# Minibinder mutants against YceD

The target is the large ribosomal RNA subunit accumulation protein YceD from Hydrogenophilus.

Target sequence: MSEHPDLLAQVFDPVAFVRGDAPWSGKVAAARFARAAEQIGDLAATLDWRVEPERTPEGRAASRLRLEGVLPVVCPHCLAVAPWTVAIERLVVWYRSAAAIPEEELEEENWDARVMDEPITLLELLEEELLLAWPQGAVHDGCALPGPAQVGEPLSPFSVLLQMER

Starting binder sequence: RRRRRRRRIRILNIYTFEDDDGRIVFVLKYRDGNGEDRIAVAEYDKDDRRDYKRFRQYFRKILRQGFRR

Computed backbone of the complex, before any changes:
Amino acid sequence: MSEHPDLLAQVFDPVAFVRGDAPWSGKVAAARFARAAEQIGDLAATLDWRVEPERTPEGRAASRLRLEGVLPVVCPHCLAVAPWTVAIERLVVWYRSAAAIPEEELEEENWDARVMDEPITLLELLEEELLLAWPQGAVHDGCALPGPAQVGEPLSPFSVLLQMER
Amino acid sequence: RRRRRRRRIRILNIYTFEDDDGRIVFVLKYRDGNGEDRIAVAEYDKDDRRDYKRFRQYFRKILRQGFRR
């Protein structure tokens, strides 16, 4: 049994992490992304992860997440397994409450606000980023789109919501 | 009386593709905390930063949800 600490499974404290002022890094087996397991073509594949502490100009704790490597994924259309070159970098800025998040956060592609109101692990954070970056069905050339009847037309409520101003 | 919500969803499938208008469509098939299979769909213009941000916010909420009866 290894005595190495499992930094990905610990509850992540972004304030303490920024105070420590040292990046963390390591390797993560694809099998650890349990929510994505059925979409991964080789659970023994590994990715390199890194998290760096940052502060905003206002002094807020921020964490720069990185996830890199090659992940075999199952194409949902043709069921072939194809390599996905993962190259994810996201800046998370931590807030004590949702009310403190500036409205312009909706206009900023390069960072996301998160509220420190529930325990979360680095593994969970990295898995969310992996899922949100999931490649188009054309992970390999020649994959056809899913049939239109299965996905539904852009008249869905979500398409309308995405176009509306709040 | 407060209980922390548990993460109970299971991802059944993820589809992404470009529709006829050039927008990216993201489809998430998942099983919720009550055991019900669900589909969440959103689309975004890959060149529109606000669309992309709203897409991220929408699916993050789904991925973080615990389900109540």

Nothing here was measured: every structure and every effect on binding is a model's prediction.

## The first strand and the helix

Can the T16N mutant out-bind the starting binder? Yes, it is predicted to. T16, on the binder's first strand, hydrogen-bonds to the backbone of target P135, Q136 and G137. N16 bonds to the backbone of target W134 instead and still rests against Q136. The pose shifts, and binder I14 gains contact with target L131. The longer amide side chain may let the strand settle better beside this loop. This mutant becomes the parent sequence, the basis for further mutations and comparisons.

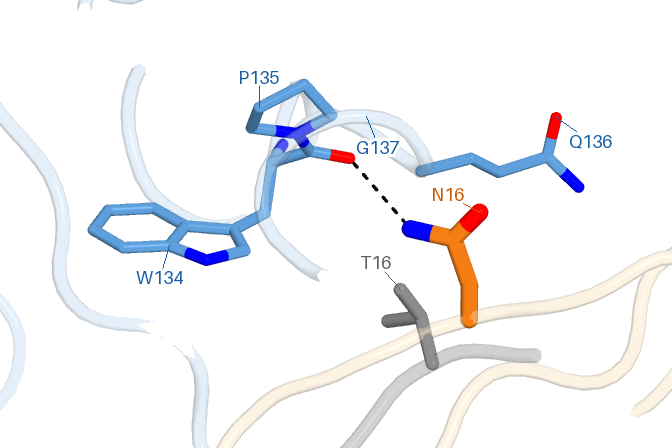
T16N beside target W134, P135, Q136 and G137, with the old side chain in gray, the new one in orange and the target in blue. Dashes in these pictures mark polar contacts in a single prediction; some don't hold up in repeat predictions, and the text doesn't count them.

Would F59Y count as an affinity-maturing mutation? No, predicted affinity stays flat. Either ring on the binder's helix lies against target L132, and the added hydroxyl finds no partner on the target. Although the pose shifts and binder F26 reaches target W134, the parent sequence keeps F59.

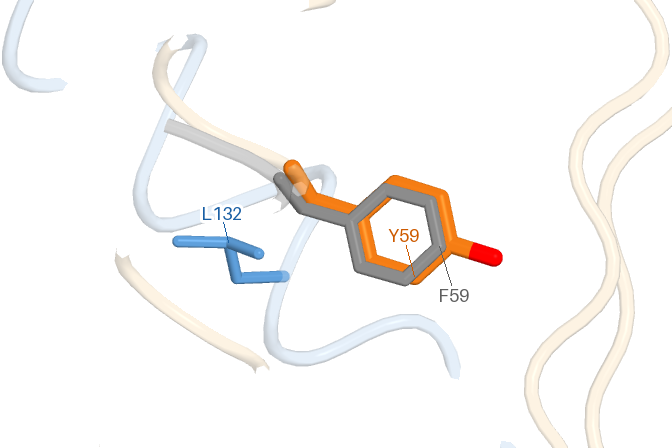
F59Y beside target L132.

Does F55R make this a weaker binder? Yes, it is predicted to be weaker. Both residues at this helix position only graze target L132, so direct contacts explain little. Elsewhere, binder L63 gains target L132 while binder I14 loses target L131. A charged side chain may support this nonpolar surface less well, and F55 stays.

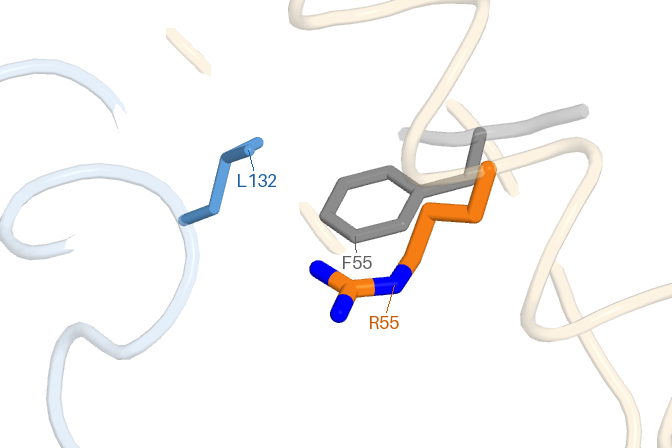
F55R near target L132.

Which way does affinity move with N13Q? Nowhere, in the prediction. Both amides on the first strand merely brush target Q39 and P76. Binder R8 gains a salt bridge to target E127 but also nears the like-charged target R35. The parent sequence is unchanged.

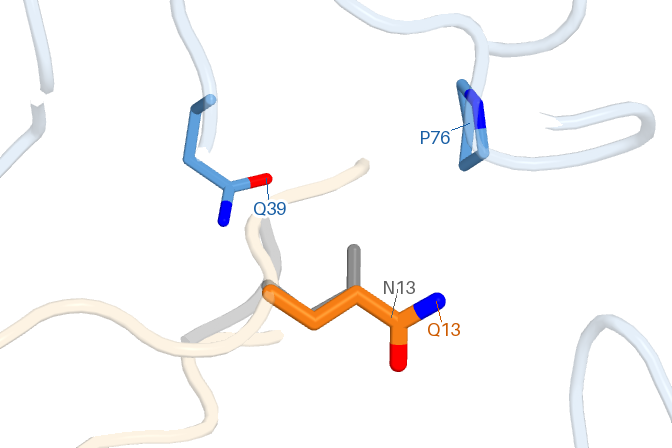
N13Q near target Q39 and P76.

Before I11V goes on an order sheet, does it hurt binding? No, it is expected to help. On the first strand, binder I11 shares a backbone hydrogen bond with target R35 and sits against target R35, A36, Q39 and L131. Valine keeps all of this except the A36 contact. Being one carbon smaller and equally suited to a strand, it may fit a tight site more comfortably. I11V joins the parent sequence.

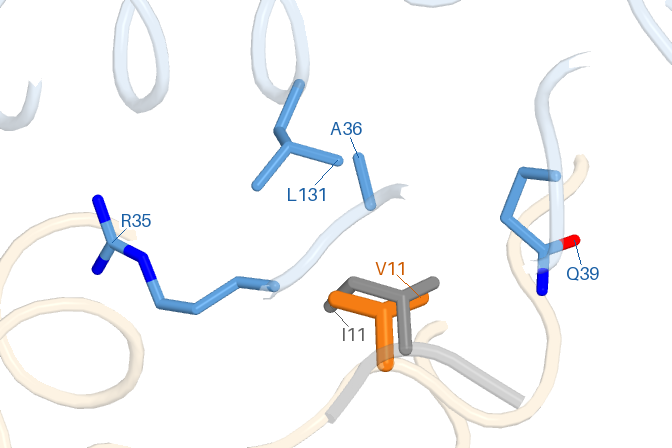
I11V among target R35, A36, Q39 and L131.

## Across the binding face

Can a mutant with R8M, L12I, I14V and R50M out-bind the parent sequence? No, the model has them tied. In the binder's leading loop, M8 stays against target R35 but gives up the salt bridge to target E124. On the strand, I12 keeps the backbone bond to target Q39, while V14 holds target Q39 and W134 but no longer reaches L131. On the helix, M50 trades a salt bridge with target E107 for packing against L106 and E107. The pose shifts, and binder R10 and K53 each lose a salt bridge too. Gains and losses may cancel, and none of these mutations is kept.

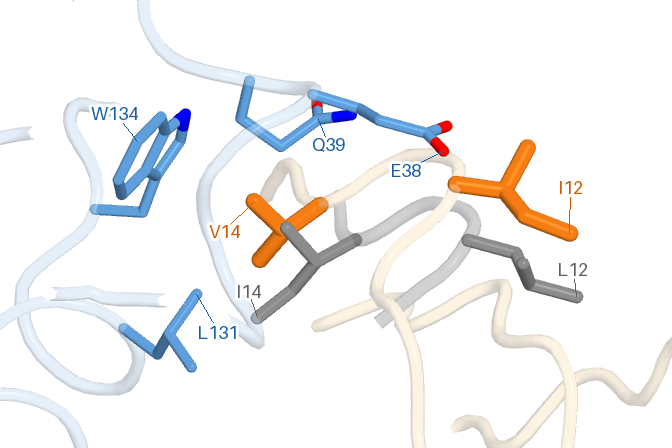
I14V and L12I near target E38, Q39, L131 and W134.

Does the combination of R8K, E18A, R49A and R60Y mature affinity? Yes, according to the prediction. Binder K8 preserves the contacts with target R35 and E124, and strand position 18 still just skims target Q136. On the helix, A49 retains target E109 and adds E107.

The largest change in contacts is at helix position 60. Binder R60 lies on target L132, close to the positive charge of target R114. Y60 removes that likely repulsion, hydrogen-bonds to target D112 and E129, and rests against D112, E128 and L132. Binder R56 and F59 also gain contact with target L132. Tyrosine plausibly suits this mixed acidic and nonpolar patch, but no mutant isolates its contribution. All four mutations enter the parent sequence.

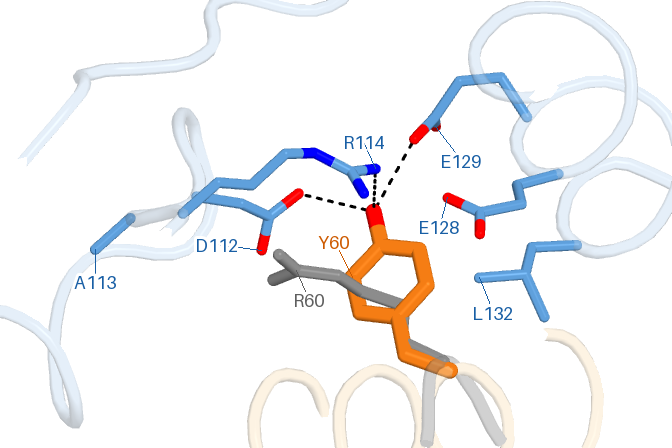
R60Y among target D112, A113, R114, E128, E129 and L132.

Is a binder with N13M, F26V, F55Y and F67E a weaker one? Yes, the model makes it weaker. Binder M13 remains marginal to the interface, and Y55 leans more fully on target L132. However, shrinking F26 on the second strand removes its contact with target L132. In the binder's tail, E67 loses the ring's contacts with target R35, I120 and E124, and an acid would be unwelcome beside E124. The pose also shifts. Losing these rings is a plausible cause, though the effects cannot be separated. The parent sequence stands.

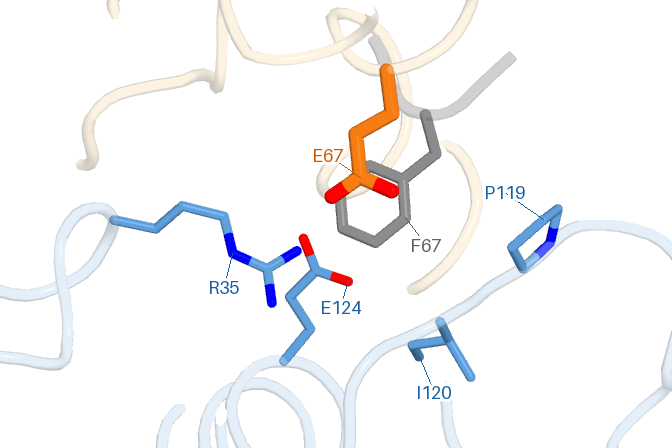
F67E near target R35, P119, I120 and E124.

In which direction does R69M move affinity? Predicted affinity stays put. The binder's terminal arginine hardly reaches target P119, and methionine makes no lasting contact, so little seems to be at stake here. R69 remains.

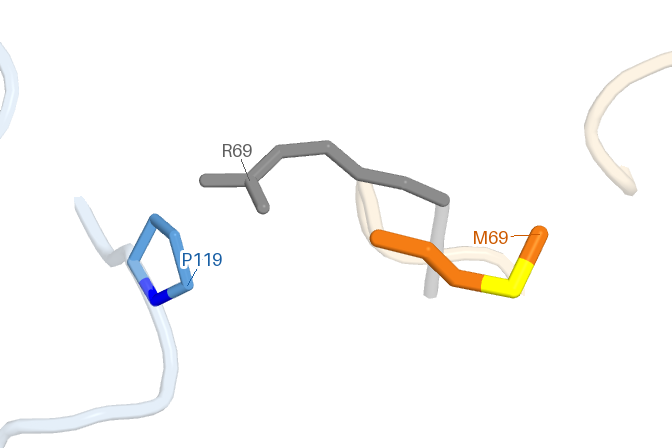
R69M near target P119.

Would ordering K53M mean giving up some binding? Yes, binding is predicted to suffer. From the binder's helix, K53 forms salt bridges with target E105 and D112 and hydrogen-bonds to the backbone of target E105, E108 and W111. Methionine has a similar length but no ammonium group, and simply lies against target L106, D112 and A113. That lost polar network probably outweighs both the relief from nearby target R90 and the new contacts of binder Y15 and F17. K53 is retained.

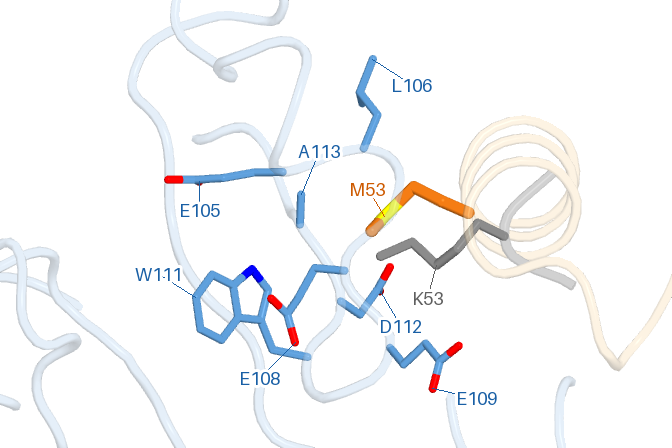
K53M beside target E105, L106, E108, E109, W111, D112 and A113.

## Along the first strand

Can the Y15L mutant out-bind the parent sequence? No, the prediction is a draw. Leucine keeps the tyrosine's contact with target P76 and adds target V160 and M164, while binder I14 slips off target L131. Either side chain seems able to cover the proline, and Y15 stays.

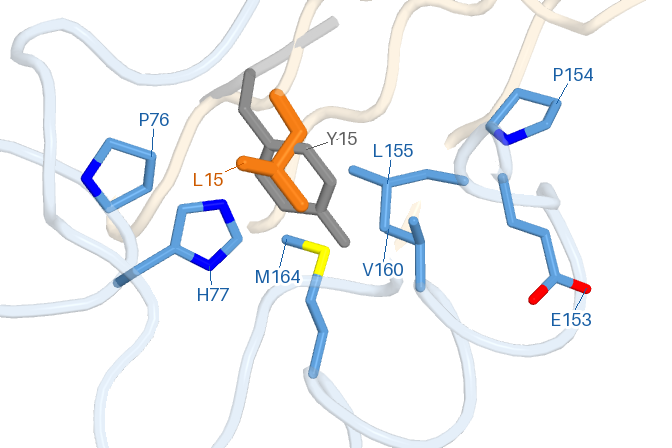
Y15L with target P76, H77, E153, P154, L155, V160 and M164.

Would R10Y, V11Y, Y15V and N16I together be affinity-maturing? No, they sharply erode predicted affinity. Binder Y10 loses the salt bridge to target E38, and Y11 loses all of valine's contacts, including backbone bonds to target R35 and Q39. V15 leaves target P76. I16 exchanges hydrogen bonds along the target's W134–G137 loop for packing on L131 and W134. The pose shifts, and binder K8 and I9 come off target R35. A bulky ring at position 11 may dislodge the strand, but any of these mutations could contribute. All are discarded.

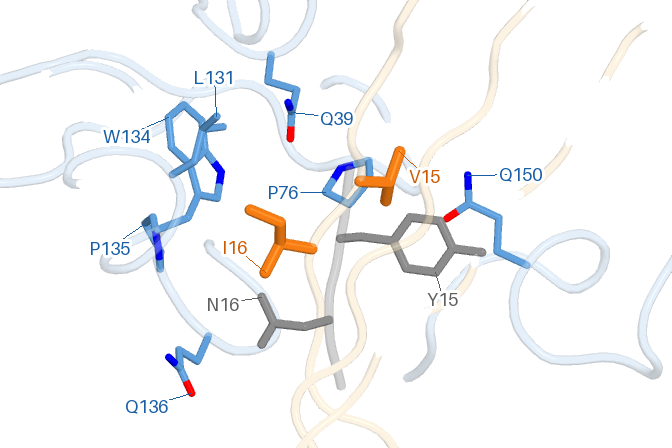
N16I and Y15V with target Q39, P76, L131, W134, P135, Q136 and Q150.

## The helix and its surroundings

Does R50W leave the binder weaker? Yes, weaker in the model. Binder R50 forms a salt bridge with target E107, whereas tryptophan only packs against target L106 and E107. Binder I14 also loses target L131, while Y15 and F17 gain contacts near the target's C-terminus. The earlier mutant containing R50M lost the same salt bridge and tied, so the ring's bulk may matter as well as the missing charge. R50 is kept.

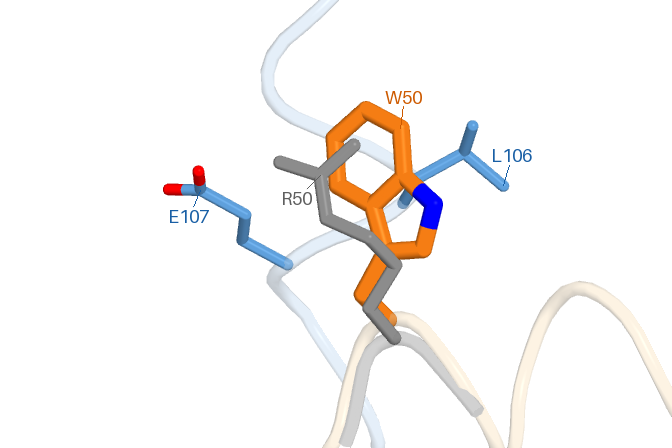
R50W beside target L106 and E107.

Where does affinity go with R56H? Steeply downward, the model predicts. Binder R56 reaches from the helix to form salt bridges with target D112 and E129, despite lying against target R90, and also touches target L132. Histidine, shorter and mostly neutral, keeps only L132. The pose shifts, and binder I9, Y15 and N16 lose contacts too, suggesting that this arginine steadies the whole interface. The parent sequence keeps it.

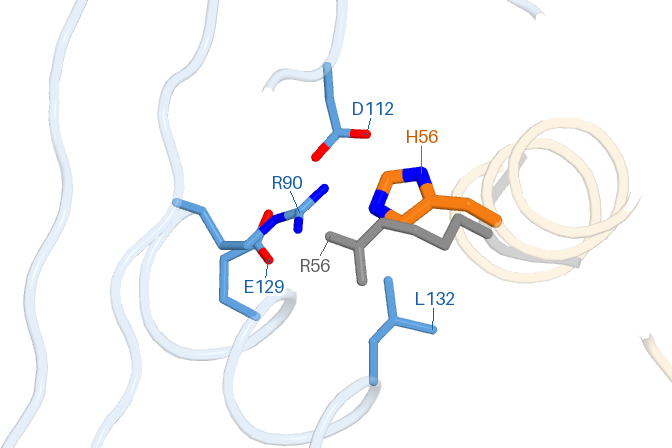
R56H among target R90, D112, E129 and L132.

Before V11Y, N13L, V41H and R56E are ordered together, do they harm binding? Yes, predicted binding suffers badly. The model cannot place this mutant reliably, so its contacts are unknown. In the parent sequence, binder N13 and V41 have little or no target contact, while V11 and R56 are closely engaged. Tyrosine could crowd the site at target R35 and Q39, and glutamate would face the acidic target D112 and E129. Both explanations are inferences, and the mutant is set aside.

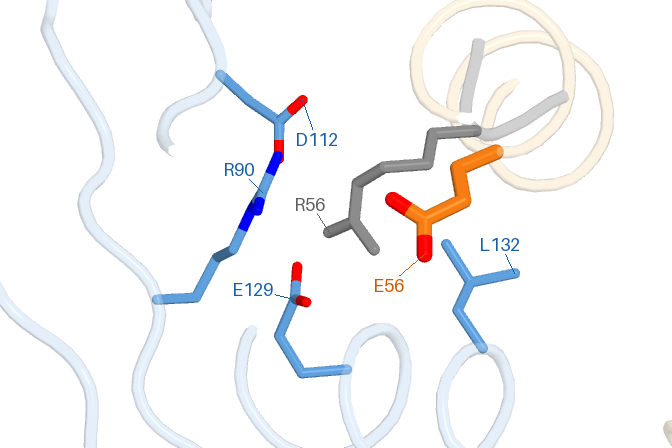
R56E with target R90, D112, E129 and L132, shown by laying the mutant onto the parent sequence's pose.

Can V41T out-bind the parent sequence? No, they are predicted to be level. V41, on the binder's third strand, has no consistent target contact, and the similarly shaped threonine just grazes target L155. V41 stays.

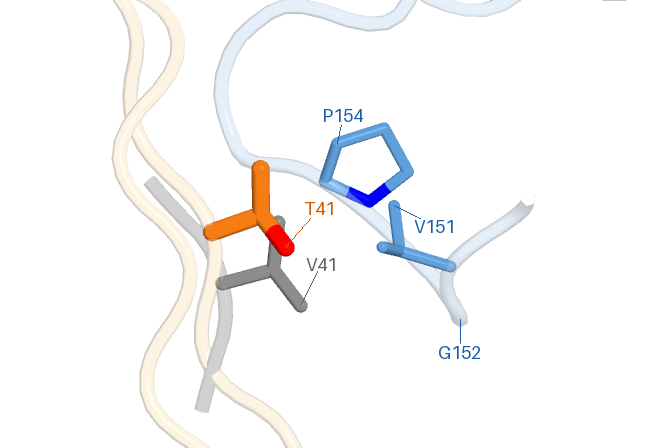
V41T near target V151, G152 and P154.

## What YceD wants from a binder

The best design carries R8K, I11V, T16N, E18A, R49A and R60Y. It is predicted to bind far better than the starting binder, with a confidently modelled interface.

Final binder sequence: RRRRRRRKIRVLNIYNFADDDGRIVFVLKYRDGNGEDRIAVAEYDKDDARDYKRFRQYFYKILRQGFRR

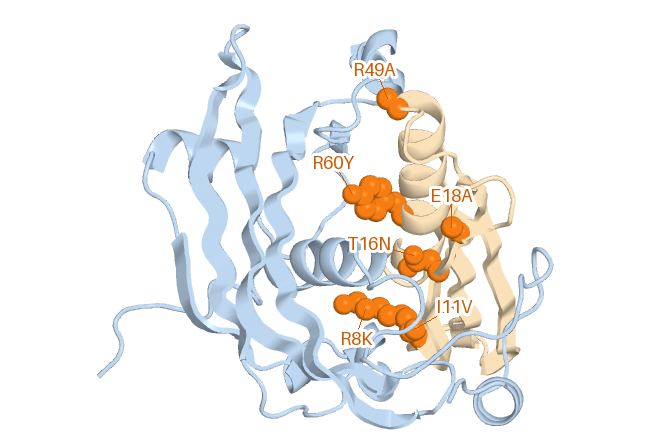
The final complex, with the target in pale blue, the binder in pale orange and side chains that differ from the start as orange spheres.

On the binder's first strand, the predictions favor a small branched side chain at position 11, against target R35, Q39 and L131, and asparagine over threonine at 16, bonding to the target's W134–G137 backbone. Binder I14 provides nonpolar contact between them.

On the helix, they favor long, positive side chains facing the target's acids: K53 for target E105 and D112, and especially R56 for target D112 and E129. Arginine also fares better than tryptophan at 50. Binder F26, F59, Y60 and L63 cover target L132, and F67 rests on target R35, I120 and E124, though the individual benefit of each is untested.

Binder positions 13, 15, 41, 59 and 69 tolerate the single mutations tried, without predicted gain. The predictions argue against removing the positive charge at 53 or 56, placing arginine at 55 and, on the evidence of combined mutants only, putting a large ring at 11 or stripping the rings from 26 and 67.